# Reshaping a minibinder against an acylphosphatase

Our starting design was a 66-residue minibinder that laid two helices against an acylphosphatase from a Lentisphaerota bacterium. Every structure and every change in binding we will discuss was computed, and none was measured.

Target sequence: MSPKNNVRREVYFSGQVQGVGFRYTVMRLAANREVTGFVRNLPDGRVQMIAEGASGEIDRLLDGIRDAMGGYVQDEETTEASATGEFLTFGVR

Starting binder: SKFSDEEMKEIRKDYIKNLRKILRYIREGNVTDKQIEDMREDAKEILEFMKNDKEFRREVIRVLSE

This is the structural model for those sequences.
């Protein structure tokens, strides 16, 4: 697996995403994947996820989130860039 | 707590897994300046959890004492 093919995705979840265990569900799902980064609550009520890894691993993480928590999510906004390699784990912030 | 006892067990386990990973990277010495800054953010979250959960605090102390 080559780190130079890793991407960084910044995903913003809107809806009833705070106070429902969303961040901890994401951390558990990410623990089963080769992804790093974090998930945090924003003051505006959204949840921000920063995920780095192979594109397919991040896709599968997102699929898992939608399967587990999709009923709470109204919208996802995503931007993509090259991975920075700055994260050692996937955690809650 | 808003989580069941079983859910809290899993949350603690996930945090401990992250702590063990961080400690491994530190022992191996292959960390960049950016990764060190990210560890600072991880440490803040772990410390906050320890403040609010005595069982988690005991688990962290156990890991650090190994």
């Amino acid at each position: 697996m080559s780190p130079k093919n890793n991407v960084r995705r910044e995903v913003y979840f809107s809806g009833q995403v705070q106070g429902v265990g969303f961040r901890y569900t994401v951390m558990r799902l990410a623990a089963n994947r080769e992804v790093t980064g974090f998930v945090r609550n924003l003051p505006d009520g959204r949840v921000q996820m920063i995920a780095e890894g192979a594109s397919g691993e991040i896709d599968r993480l997102l699929d898992g989130i939608r399967d587990a928590m999709g009923g709470y999510v109204q919208d996802e906004e995503t931007t993509e860039a090259s991975a920075t390699g700055e994260f050692l784990t996937f955690g809650v912030r | 707590s808003k989580f069941s006892d079983e859910e809290m067990k899993e949350i603690r386990k996930d945090y401990i897994k992250n702590l063990r990973k961080i400690l491994r990277y530190i022992r191996e010495g292959n960390v960049t300046d950016k990764q060190i800054e990210d560890m600072r953010e991880d440490a803040k979250e772990i410390l906050e959890f320890m403040k609010n959960d005595k069982e988690f605090r005991r688990e962290v102390i156990r890991v650090l004492s190994e």

The binder's first helix ran past the target's helical residues Y24, M27, R28 and A31, then reached its L88, T89 and F90. The second helix lay along the target's loop and strand residues from G85 to R93. At each step we compared a variant with the reference, meaning the best design so far.

## 1. D14E/M39Q

Binder D14 lay against target M27 and R28, and binder M39 against target L88. The prediction marked D14E/M39Q as strongly affinity-reducing, so we kept the starting design.

Q39 still touched L88, but E14 lost R28, and hydrogen bonds to target A31 and T89 disappeared. Those indirect losses may explain the drop, though either mutation could have caused them.

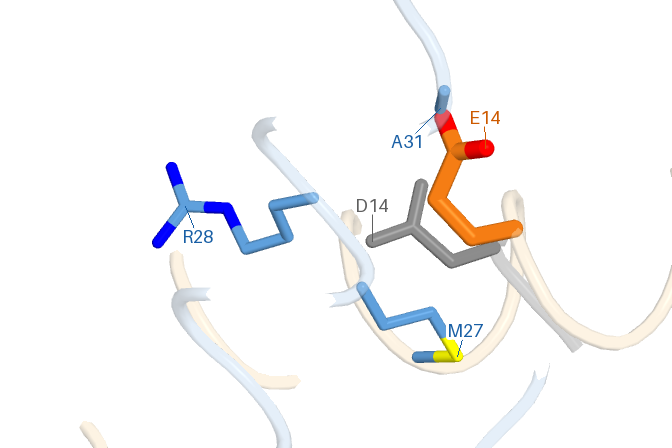
D14E beside target M27, R28 and A31, with the old side chain gray, the new one orange and the target's residues blue. The close-ups each come from a single predicted structure, whose polar contacts are dashed; the description keeps to bonds found in a majority of the models.

## 2. K17Y/K21Y/I22V

On the binder's first helix, K17 hydrogen-bonded to the backbone of target A31, while K21 and I22 touched target T89. As a result of K17Y/K21Y/I22V, predicted affinity fell sharply, and the reference stood.

The variant could not be placed reliably on the target, so we had no contacts to explain the loss.

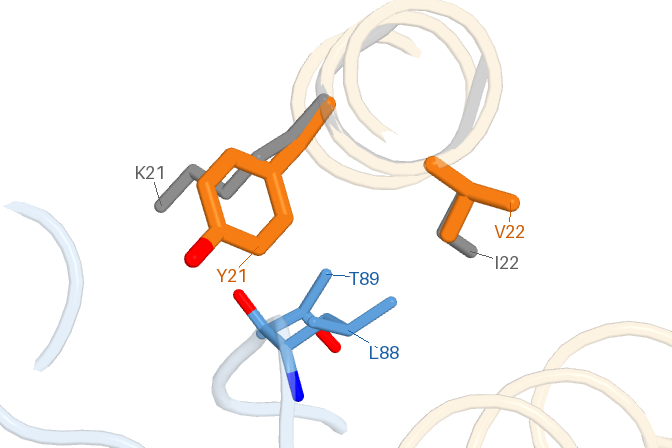
K21Y and I22V, overlaid on the earlier design's pose, near target L88 and T89.

## 3. D14A/Y25N

Binder D14 touched target M27 and R28, and binder Y25, farther along the first helix, touched target L88. The D14A/Y25N variant was predicted to bind more strongly and became the reference.

A14 kept M27, and N25 kept L88. Binder E7 and I11 now reached R28, the former through a salt bridge, and binder D38 gained a backbone hydrogen bond to target R93. Smaller side chains may have let the helices settle differently, despite some lost packing elsewhere.

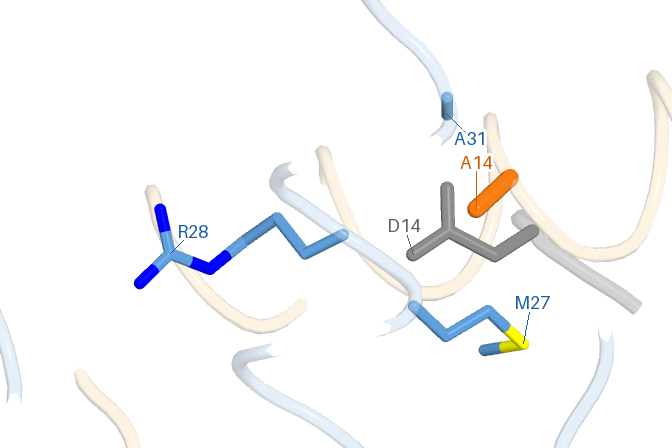
D14A with target M27, R28 and A31.

## 4. I11Y/K21L

In the binder's first helix, I11 rested against target R28 and K21 against target T89. The computed verdict on I11Y/K21L was affinity-reducing, and we set it aside.

Y11 met target Y24 instead of R28, L21 stayed on T89, and binder E45 lost target V92. The bulky ring may have disturbed the fit, but it was not tested alone.

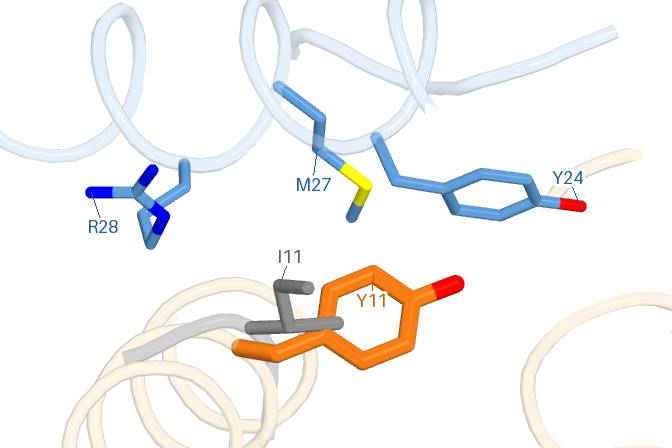
I11Y among target Y24, M27 and R28.

## 5. K21E/I22K/D38S

Binder K21 touched target T89, which binder I22 only grazed. On the second helix, D38 touched target F87 and held target R93 by a salt bridge and a backbone hydrogen bond. With K21E/I22K/D38S, predicted affinity roughly held, and the reference stayed.

E21 and K22 both touched T89, and S38 replaced the salt bridge with a hydrogen bond. Binder D42 lost T89, and binder E7 lost its bridge to target R28. Gains and losses may have cancelled.

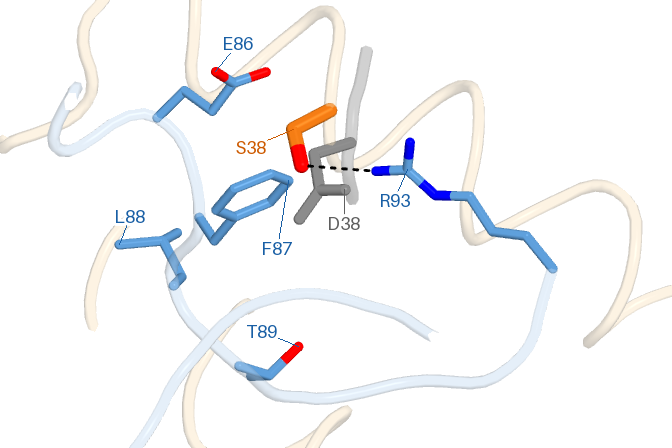
D38S beside target E86 through T89 and R93.

## 6. A14I/V31M

Binder A14 sat against target M27, while V31, in the binder's connecting loop, brushed target L88. The A14I/V31M variant was about level with the reference in modelled binding and was not adopted.

I14 reached target M27, R28 and A31, and M31 settled against L88 as binder M39 lost it. Position 14 apparently had room for a larger nonpolar group, though the added contacts brought no net gain.

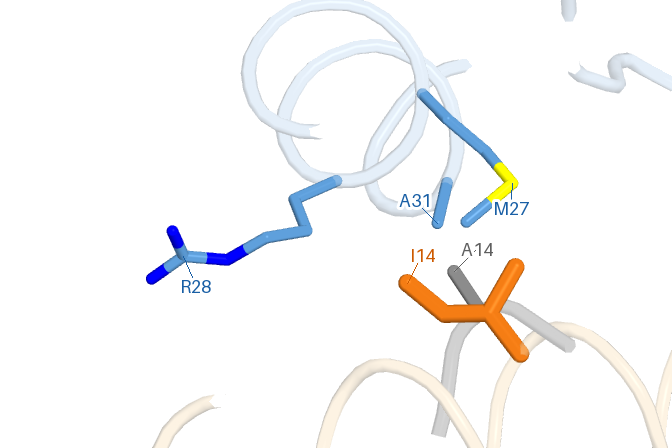
A14I with target M27, R28 and A31.

## 7. F3Y/N25F

F3, in the binder's opening loop, lay against target G21 and Y24, and binder N25 against target L88. We classed F3Y/N25F as strongly affinity-reducing in the prediction and left it behind.

Both new rings kept those partners, but binder I11 lost target R28, and binder D38 lost its backbone bond to target R93. Both contacts had appeared in step 3, so restoring a ring at 25 may have undone that fit. The hydroxyl of Y3 could also have contributed.

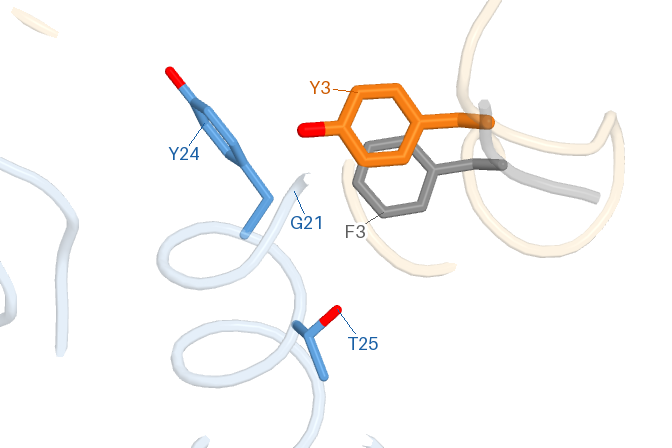
F3Y near target G21, Y24 and T25.

## 8. E10W/I11Q

Binder E10 and I11 both leaned on target R28, with E10 also forming a salt bridge. After E10W/I11Q, computed affinity stayed about the same, so we kept the reference.

W10 lay against R28, while Q11 hydrogen-bonded to it and touched target Y24. These interactions plausibly made up for the missing charge pair.

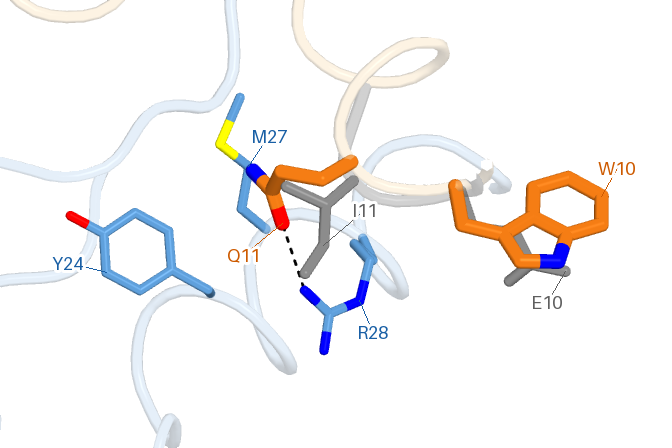
E10W and I11Q beside target Y24, M27 and R28.

## 9. K21A/V31L

Binder K21 rested on target T89, and binder V31 had only glancing contact with target L88. The K21A/V31L variant was a stronger predicted binder, and we carried it forward as the reference.

Both new side chains merely skimmed the target. Elsewhere, binder E7 and K17 gained packing against target R28 and A31, respectively. Alanine suits a helix, and trimming the lysine may have helped this one seat, though we could not separate the mutations.

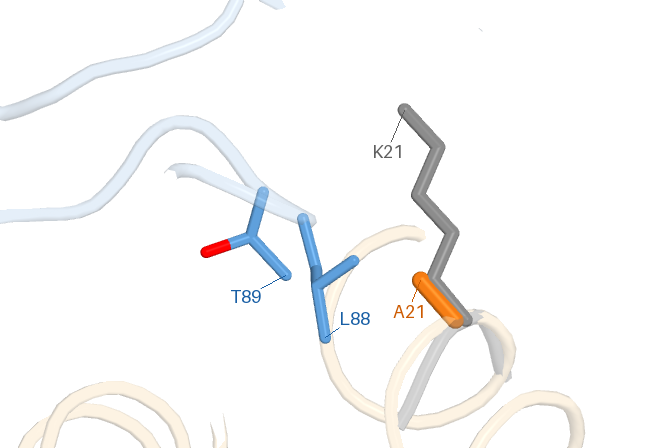
K21A near target L88 and T89.

## 10. F3V/E41N/D42E

Binder F3 touched target G21 and Y24. On the second helix, E41 touched target R93, while D42 salt-bridged to it and hydrogen-bonded to target T89. The predicted effect of F3V/E41N/D42E was affinity-reducing, and we discarded it.

Neither V3 nor N41 held a lasting contact, and E42 kept T89 but lost the bridge. Loosening two separate patches probably accounted for the decline.

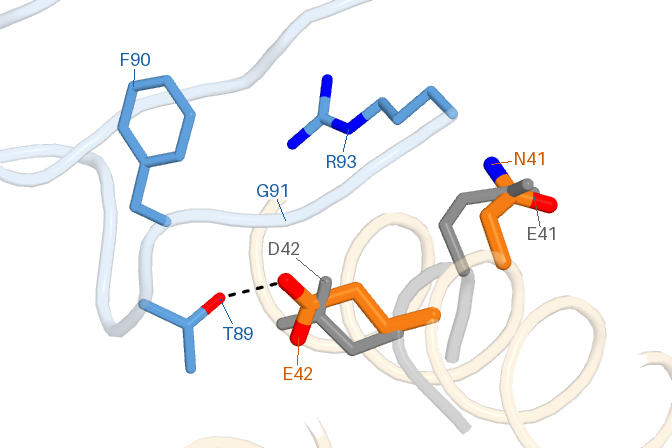
E41N and D42E with target T89, F90, G91 and R93.

## 11. M39S/E45D

On the binder's second helix, M39 met target L88 and E45 met target V92. With M39S/E45D, expected affinity was essentially unchanged, and the reference remained.

Both shorter side chains drew back to marginal contact, while binder Y15 regained target Y24. This suggested that neither original contact was essential.

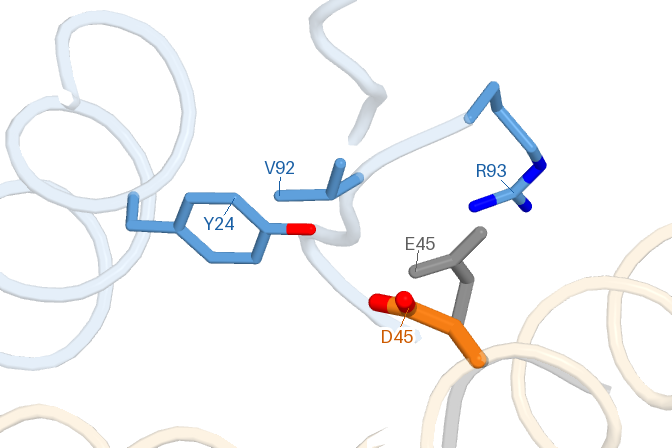
E45D near target Y24, V92 and R93.

## 12. L31F/K34R

Binder L31 grazed target L88, and K34, on the second helix, formed a salt bridge with target E86. The L31F/K34R variant was modelled as a weaker binder than the reference and was dropped.

R34 kept the bridge and added packing, whereas F31 found no stable partner. The ring may have suited the loop poorly, but the contacts did not clearly explain the loss.

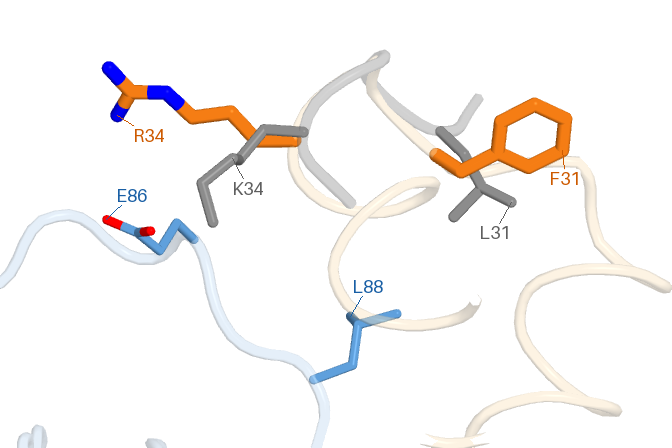
L31F and K34R beside target E86 and L88.

## 13. K17V/Q35V

Binder K17 touched target A31 and hydrogen-bonded to its backbone, while Q35, on the second helix, touched target L88. The calculation rated K17V/Q35V as strongly affinity-reducing, and the reference stood.

No trustworthy bound arrangement emerged, leaving only chemistry to reason from. Valine's side chain cannot hydrogen-bond, and its branching is unfavorable in helices, so either property might have mattered.

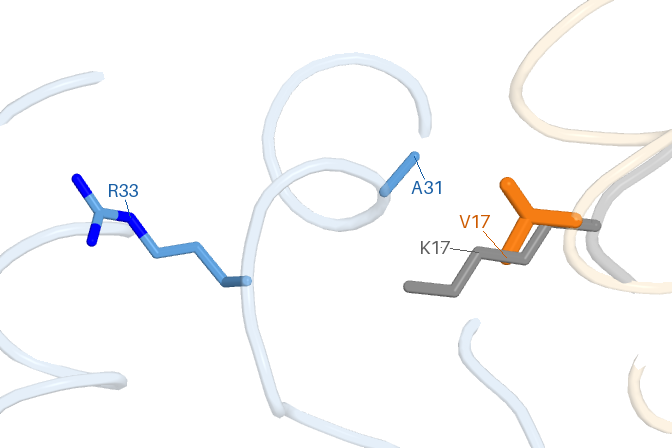
K17V near target A31 and R33.

## 14. E10M/N18E

Binder E10 salt-bridged to target R28. On the same helix, N18 touched target T89 and hydrogen-bonded to the backbone of target F90. As a result of E10M/N18E, predicted affinity dropped steeply, and neither mutation was kept.

Both positions retained packing but lost their polar links, as did binder E7 with R28 and binder D42 with T89. Since replacing E10 had been tolerated in step 8, suspicion fell on N18E. Asparagine can donate a hydrogen bond to a strand's backbone, which charged glutamate cannot.

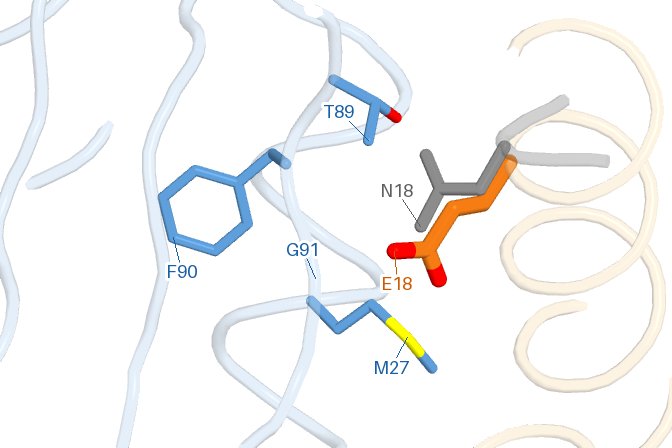
N18E among target M27, T89, F90 and G91.

## 15. E7Q/K17M

Binder E7 formed a salt bridge with target R28, and binder K17 bonded to the backbone of target A31. The E7Q/K17M variant was expected to bind more weakly than the reference, so we moved on without it.

Q7 and M17 still touched their partners, but the bridge and the hydrogen bond were gone. Similar size apparently could not substitute for those polar interactions.

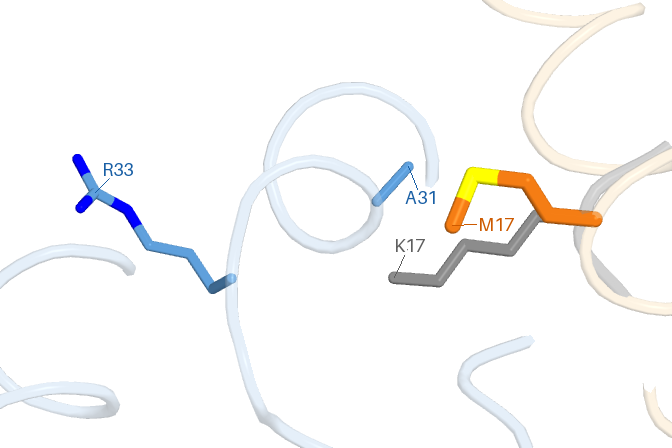
K17M beside target A31 and R33.

## 16. K17A/L31F/E45P

Binder K17 held target A31, binder L31 skimmed target L88, and binder E45 touched target V92. The prediction labelled K17A/L31F/E45P strongly affinity-reducing, and the reference stayed.

A17 and F31 made no persistent contact, although P45 still met V92. Polar links to target R28 and T89 also vanished. Losing the lysine's hydrogen bond and placing proline in a helix were both plausible causes.

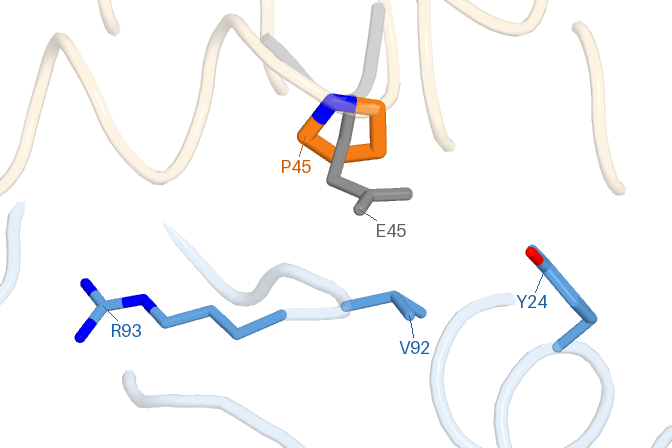
E45P with target Y24, V92 and R93.

## 17. N25G/D38H/E45D

Binder N25 touched target L88, and binder E45 touched target V92. Binder D38 salt-bridged to target R93 but sat near another negative charge, target E86. With N25G/D38H/E45D, predicted affinity increased, and this variant became the reference.

H38 hydrogen-bonded to both E86 and R93 and lay against target F87, while G25 and D45 made only faint contact. Exchanging repulsion for a hydrogen bond was a likely benefit, though the smaller residue at 25 may also have helped.

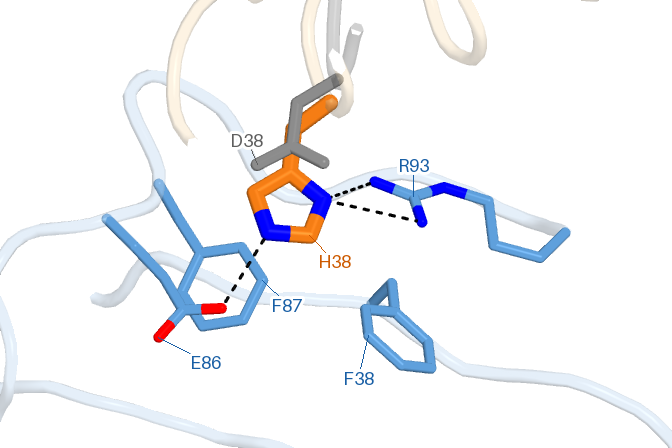
Binder mutation D38H among target F38, E86, F87 and R93.

## What this target wants from a binder

The best design came from step 17 and carried D14A/K21A/Y25G/V31L/D38H/E45D relative to the start. Its predicted binding was far better than the starting design's, and its interface was modelled with confidence.

Final binder: SKFSDEEMKEIRKAYIKNLRAILRGIREGNLTDKQIEHMREDAKDILEFMKNDKEFRREVIRVLSE

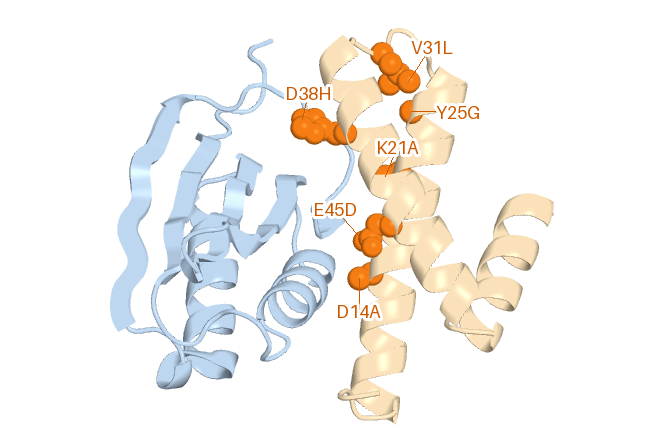
The final complex, with the target pale blue, the binder pale orange and side chains that differ from the start as orange spheres.

Because mutations always came in groups, our lessons about single positions are inferences. The predictions favored keeping two hydrogen-bond donors against the target's backbone: binder K17 at target A31 and R33, and binder N18 at target F90. Every variant replacing either fared worse.

Along the target's helix, they favored binder F3 against target G21 and Y24, and a nonpolar residue at binder position 14, alongside Y15, against target M27. Acidic binder residues E7 and E10 suited target R28, although a ring and an amide at binder positions 10 and 11 served about equally well.

On the binder's second helix, the preferred arrangement had K34 paired with target E86, D42 hydrogen-bonded to target T89, and H38 linking the oppositely charged target residues E86 and R93. Opposite target L88 and T89, the predictions favored small side chains at binder positions 21 and 25, while binder positions 39 and 45 tolerated shortening.

They argued against aromatic rings at binder positions 11, 21, 25 and 31, acids at 14 and 18, proline in the second helix, and giving up a hydrogen bond to the target's backbone for packing alone.